Notebook: a minibinder on a universal stress protein

The target is a universal stress protein from Micromonosporaceae, possibly one domain of a longer chain. The chosen site poses a mixed problem. Greasy side chains lie beside charges of both signs, and a glycine-rich loop offers mostly backbone. A binder has to cover the greasy parts, satisfy the exposed polar backbone, and keep its own charges away from like charges. No binding has been measured here; the structures and every effect described are computed.

Target sequence: MVVHVGFDRADTDVRAAEHWFVELLGDQLDRVVACTHLLRVPSPHVAFSIALPSGVEVDLPPVPDGLAAAADLAREEHLSGQGGRAFAYPGRAALVGELTVAELLSRSAIERVTVMGGAPPKPDTLVHTRDHVRPMWMSGRLTLVTLPHTGGRIAPFEMPEEIPCCSLH

Starting binder, a minibinder of 83 residues: MVDIKKLIKSIKRRIKEEGKNKFIVRVKVILVNDKDEKQEFFLEIEKNSSFRKEKFERFVKALKRFKGNTGNIKDAEVKFDFF

Predicted complex (target, then binder):
Amino acid sequence: MVVHVGFDRADTDVRAAEHWFVELLGDQLDRVVACTHLLRVPSPHVAFSIALPSGVEVDLPPVPDGLAAAADLAREEHLSGQGGRAFAYPGRAALVGELTVAELLSRSAIERVTVMGGAPPKPDTLVHTRDHVRPMWMSGRLTLVTLPHTGGRIAPFEMPEEIPCCSLH
Amino acid sequence: MVDIKKLIKSIKRRIKEEGKNKFIVRVKVILVNDKDEKQEFFLEIEKNSSFRKEKFERFVKALKRFKGNTGNIKDAEVKFDFF
């Protein structure tokens, strides 16, 4: 049984939001599916959702006044599989270096790999992960969107962005 | 028939004009060829991304690749989201 929870503190930077929530989740990172969501109400911002399997608990602070509806929209997006970019999910830590599509799918919660402008990838196609794999909920499936990369490989469309305030020390 | 170069130019212009001062711009394109084969293309650019140019160029390359692989494009749908 899986419980979906929404959360919101009106973040306005996706990378900083992810970083904060990764620290909050701690050793639970590989046990949950946690996503960021882009919302416009009450104003443009980033919200969160978490899918929690039985026996997994996360100690969240209260949702600030005025953000309860936004937190629920994030929950609903995740639950329906219609939105949310996953920054934590089972098997994420194993998705480093280069893997075949088959290995990526078998070792993680990712359900589908697509190639923009190309045919669906073969199971033995190599993925150049860039050590930064952020699948999205699309049409009810947790999906990694990729592009052709050199040497017959594919690579995620999303690029590994640095967090400016954490680049020192 | 859809002119892919004109489509790309219009997308670039709209991002520049309406994406100013937005923290994220999202673009979804659906292309349909003469055989009714569809493909969806996704672009998401953050205000402070160091990869803005590279992401846009890779998105454009994907659109051109589909055109080049399939020939004529009979229909295109474009959706913009500005946050």

On the target, the greasy parts include L38, M116, M138, L147 and F157. The charges include R15, R40, E158 and E161, and the loop runs through G117 and G118. In the model of the starting design, the binder's F23, F41, F42 and F83 cover much of the greasy surface, Q39 reaches the glycine loop, and a helix carrying R58, A62 and R65 lies across L147, P148 and M116. This starting binder is the first working design.

The first round takes F83R, in the loop at the binder's C-terminal end. F83 rests against the target's L38, L39 and R40. The replacement is inferior by the score, and F83 stays. R83 still touches those residues, adds P44, and its side chain hydrogen-bonds to the backbone of L38 and L39. It also brings a positive charge close to the target's R40, and that repulsion probably outweighs the new bonds.

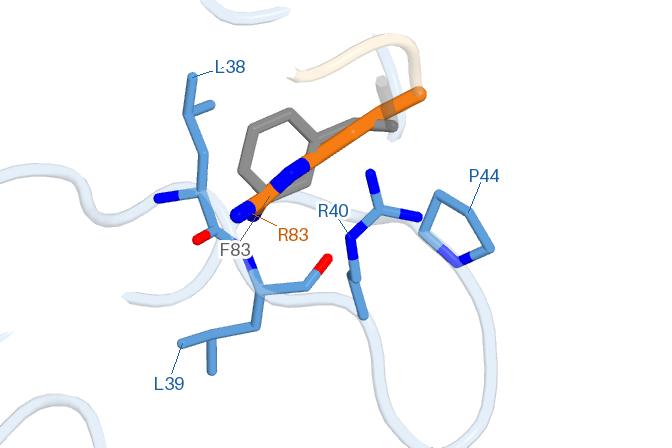
F83R in close-up, old side chain gray, new one orange, with the target's L38, L39, R40 and P44 in blue. Each close-up shows one of several predicted models, with close polar atoms joined by dashes; the description keeps to bonds found in a majority of the models.

The next round makes two replacements together on the binder's second helix, F59M and N69L. F59 has no lasting contact with the target, and N69 only grazes G117. The pair comes out ahead in the prediction, so both are carried forward. M59 still makes no direct contact and L69 still only grazes G117. Nearby, the binder's F42 shifts from M136 to M116 and M138. The contacts do not explain the gain, and the two changes cannot be separated.

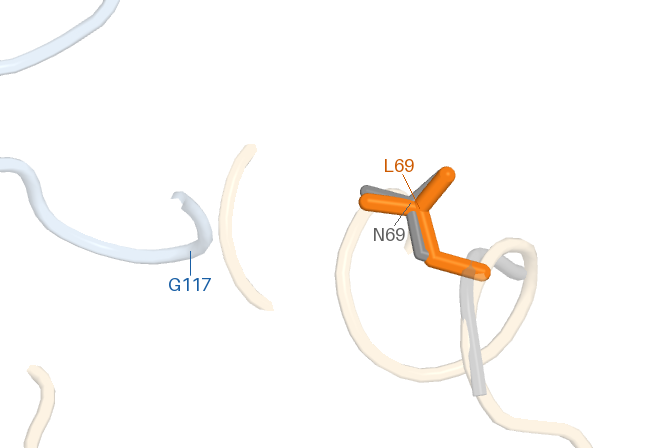
N69L in close-up, with the target's G117.

F41 sits on the binder's second strand, against the target's M116 and G117. This round is F41E. The replacement is predicted to destabilize the complex strongly, and F41 stays. The model no longer settles on a trustworthy placement, so no new contacts can be read. A likely reason is that a charged side chain is a poor substitute for an aromatic one beside a methionine.

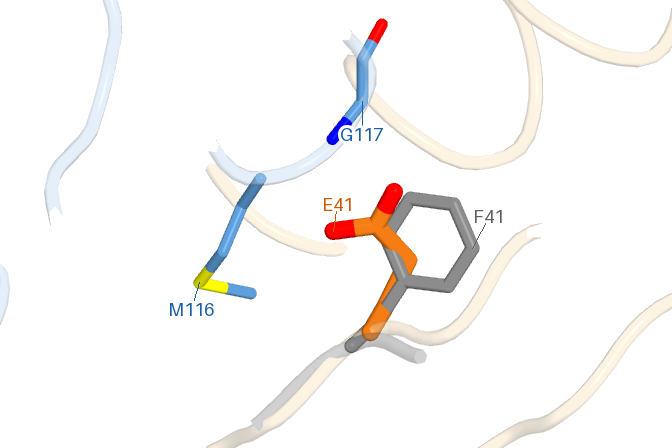
F41E in close-up, with the target's M116 and G117.

Now the second helix again, with R65K. In the working design R65 lies against the target's P148. Predicted affinity is much lower with lysine, and the working design is unchanged. K65 only brushes P148, and the binder's R58 loses a hydrogen bond to the backbone of F157. Both side chains are positive, so charge is not the difference; lysine's smaller polar group probably covers this spot less well.

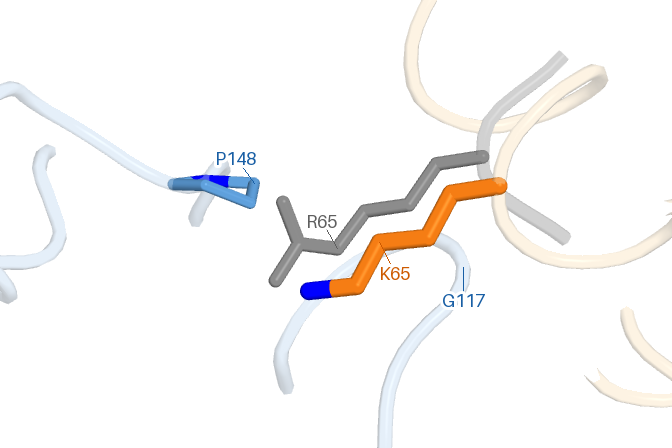
R65K in close-up, with the target's G117 and P148.

One position on the same helix face is tried as R58H. R58 touches the target's L147 and M159, its side chain hydrogen-bonds to the backbone of P156 and F157, and it lies near the like-charged R130. Histidine is predicted to be harmful, and R58 is kept. H58 retains only the contact with L147. It escapes the crowding with R130 but gives up the hydrogen bonds, and the contacts alone do not settle which change matters.

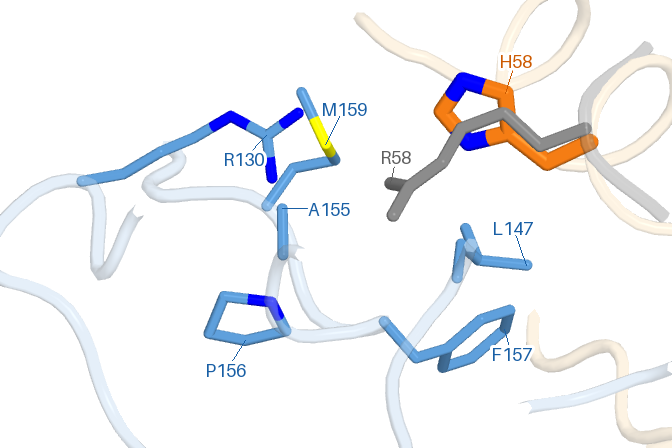
R58H in close-up, with the target's R130, L147, A155, P156, F157 and M159.

This round is Q39K, on the second strand. The side chain of Q39 hydrogen-bonds to the backbone of the target's G117 and G118 and rests on G117. The replacement comes out far behind in the prediction, and Q39 stays. K39 keeps a hydrogen bond to G118 but loses both the bond and the contact at G117. A neutral amide probably suits this exposed backbone better than a longer, charged amine.

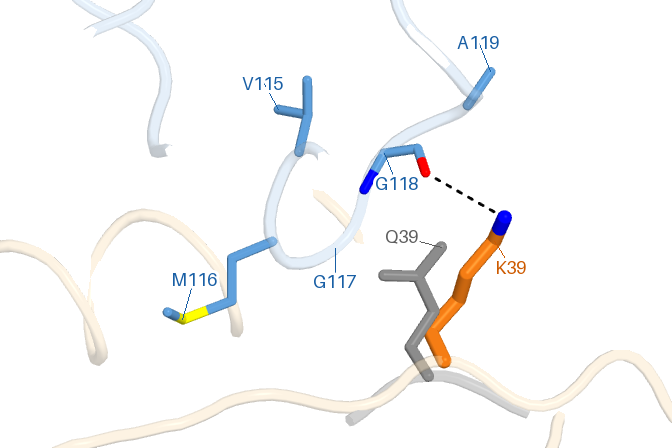
Q39K in close-up, with the target's V115, M116, G117, G118 and A119.

F23, in a loop of the binder, covers a broad patch of the target: T12, L38, P44, H45 and V46. The round is F23K. It is inferior by a wide margin in the score, so the phenylalanine remains. K23 merely grazes T12, and the rest of the patch is left uncovered. The likely cost is the loss of greasy contact, which a charged side chain does not replace.

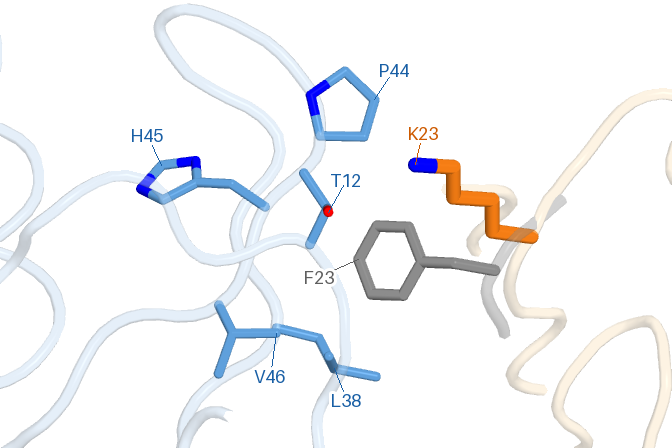
F23K in close-up, with the target's T12, L38, P44, H45 and V46.

On the second strand, F42 reaches the target's M116, M138 and F157. The replacement is F42I. Predicted affinity is lower, and the working design keeps F42. I42 holds on to M138 but no longer reaches M116 or F157. Isoleucine is greasy too, so the inference is about size and shape: the smaller side chain covers less of this pocket of methionines and phenylalanine.

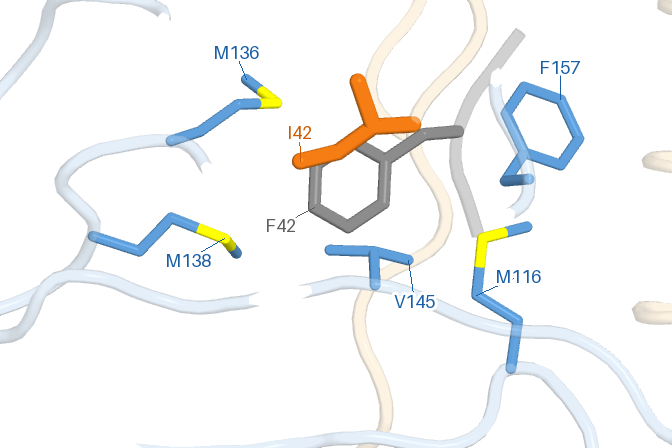
F42I in close-up, with the target's M116, M136, M138, V145 and F157.

Position 58 returns with R58N. The arginine still touches L147 and M159, hydrogen-bonds to the backbone of P156 and F157, and sits near the target's R130. Asparagine is superior by the score, and N58 joins the working design. It keeps the contact with L147 and gives up the rest, while the binder's E54 now touches M159 and R65 hydrogen-bonds to the backbone of M116. Relief from R130 may help, but histidine also moves clear of it and fares worse, so that cannot be the whole reason.

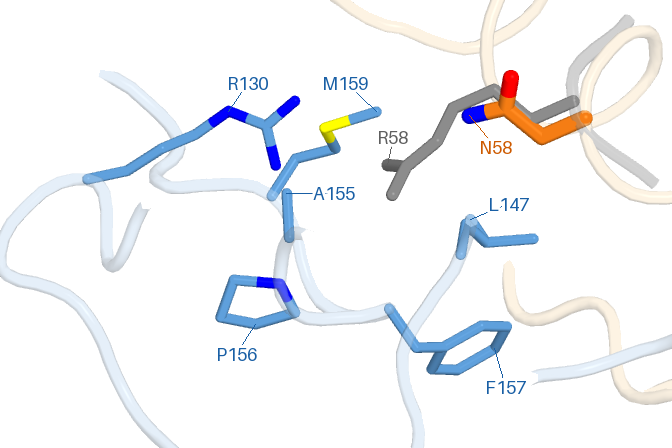
R58N in close-up, with the target's R130, L147, A155, P156, F157 and M159.

F42 is tested once more, as F42P, from the same contacts with M116, M138 and F157. Proline is predicted to destabilize the complex, and F42 stays. P42 only skims all three target residues. As with isoleucine, the smaller side chain probably fills the space poorly; proline also lacks the backbone N–H that strands commonly use for pairing.

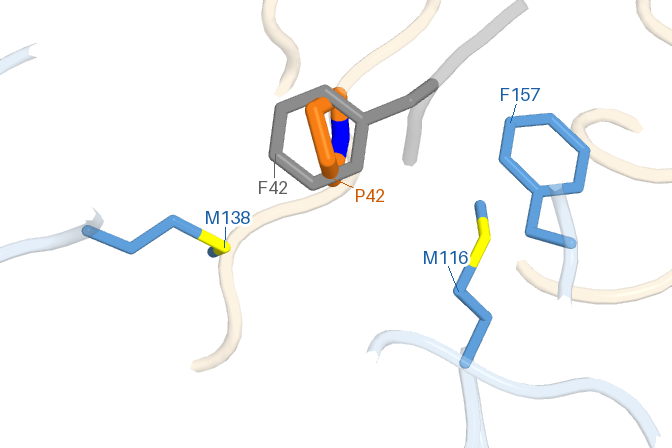
F42P in close-up, with the target's M116, M138 and F157.

Next comes F23M, at the loop position that covers T12, L38, P44, H45 and V46. This one is predicted to be harmless, with no clear difference either way, and the working design keeps F23. M23 still touches T12, H45 and V46, though it lets go of L38 and P44. Methionine is long, flexible and greasy, which probably lets it stand in for the aromatic ring.

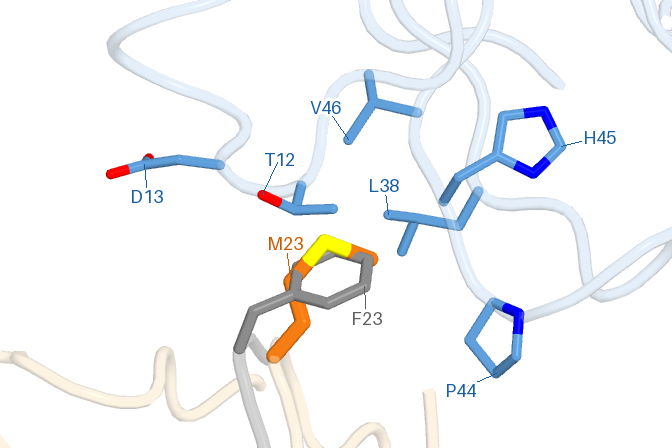
F23M in close-up, with the target's T12, D13, L38, P44, H45 and V46.

The same F23M is now combined with F66R, on the second helix, where F66 only grazes the target's G117. Together they come out far behind in the prediction, and neither is carried forward. M23 makes the same contacts as before, R66 still only grazes G117, and the binder's F42 loses M116 and F157. Since F23M alone is harmless, the drop appears to depend on F66R, alone or in combination; its own contacts do not show why.

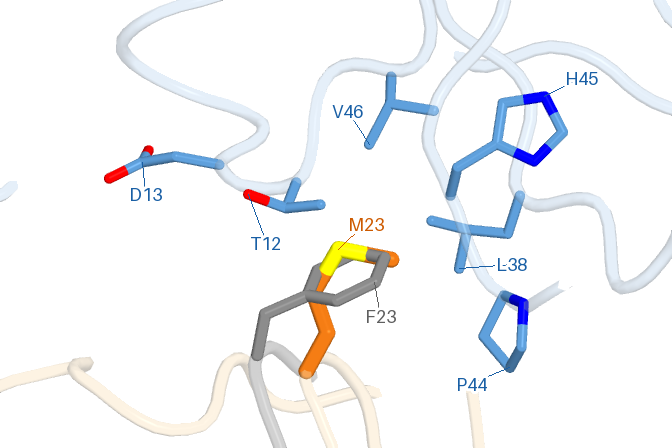
F23M, from the round that also carries F66R, with the target's T12, D13, L38, P44, H45 and V46.

N48K changes a loop residue with no lasting contact to the target. The replacement is inferior by the score, and N48 stays. K48 does form a salt bridge with the target's D13, while the binder's E46 loses some of its contact with R15. The new charge pair evidently does not pay for itself, and the contacts do not say clearly what the cost is.

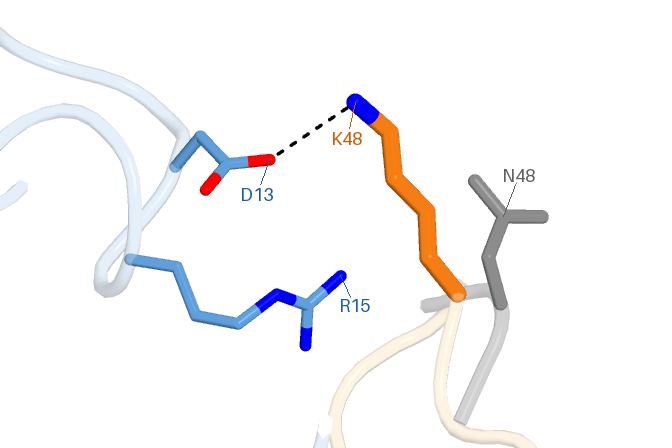
N48K in close-up, with the target's D13 and R15.

I30V is on the binder's first strand, away from the target, where I30 makes no lasting contact. The replacement is neutral in the prediction, and the working design keeps I30. V30 also makes no contact. The two side chains are close in size and equally greasy, so little change is unsurprising.

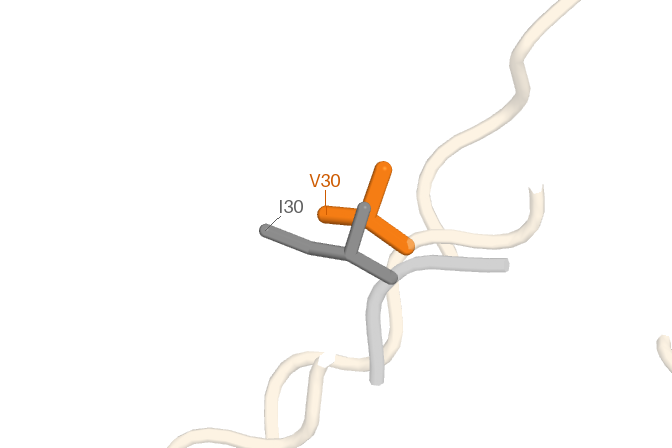
I30V in close-up, with no target residue near enough to be drawn.

Two strand replacements come together here, I24A and F41L. I24 touches the target's L38, and F41 touches M116 and G117. The pair is predicted to be harmful, and both original residues remain. A24 hardly reaches L38, and L41 keeps M116 but loses G117. Both new side chains are smaller, so lost greasy contact is a fair inference, but the round does not show which replacement matters more.

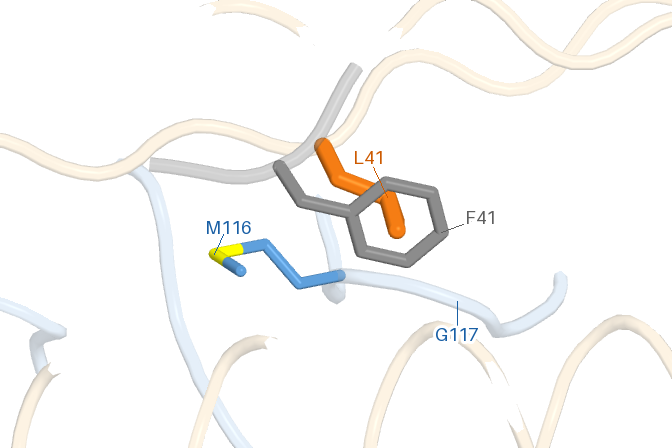
F41L, from the round that also carries I24A, with the target's M116 and G117.

At position 58 the round is N58L, where asparagine touches the target's L147. Predicted affinity is much lower, and N58 stays. L58 still touches L147, so that contact is not what is lost. Leucine has no polar group to offer, which may count against it here, though the contacts leave most of the drop unexplained.

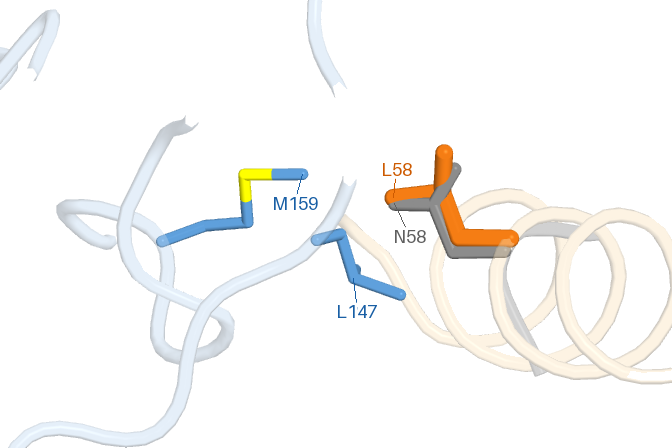
N58L in close-up, with the target's L147 and M159.

The working design is now the overall best: the starting binder with F59M, N69L and R58N. It comes out ahead of the start in the prediction, and its modelled interface is confident.

Final binder: MVDIKKLIKSIKRRIKEEGKNKFIVRVKVILVNDKDEKQEFFLEIEKNSSFRKEKFENMVKALKRFKGLTGNIKDAEVKFDFF

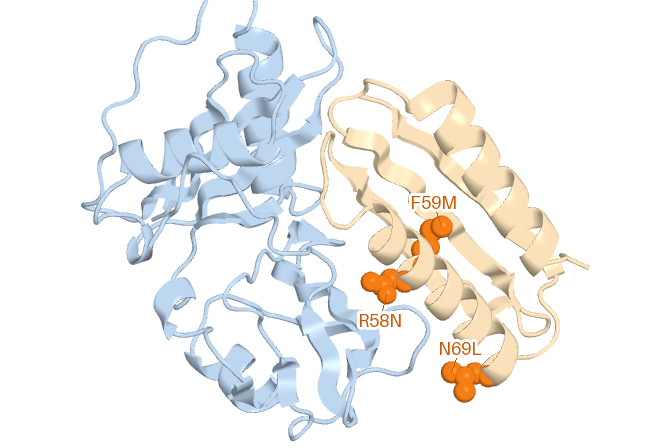
The whole final complex, target pale blue and binder pale orange, with the side chains that differ from the start as orange spheres.

What the predictions favor on this target is a greasy core with carefully placed polar groups around it. Position 42 wants a phenylalanine against the target's M116, M138 and F157; isoleucine and proline both fall short. Position 41 also favors phenylalanine. Glutamate there is strongly disfavored, while leucine was tried only alongside I24A, so its own effect is open. Position 23 accepts phenylalanine or methionine over T12, H45 and V46, but not lysine.

The polar positions are just as particular. Position 39 favors glutamine's neutral amide at the backbone of G117 and G118, and position 65 favors arginine over lysine beside P148. Position 58 favors asparagine over arginine, histidine and leucine near L147, which suggests a small, neutral, polar side chain. The gain from M59 and L69 belongs to the pair, and F66 is best left alone until F66R is tried by itself.

The main thing to avoid is added positive charge: lysine at 23, 39 or 48 and arginine at 83 are all predicted to hurt, even where they gain a salt bridge or hydrogen bonds. The modelled salt bridges from the binder's E46 to R15, K55 to E161 and D81 to R40 look sensible as charge pairs, but no replacement tests them.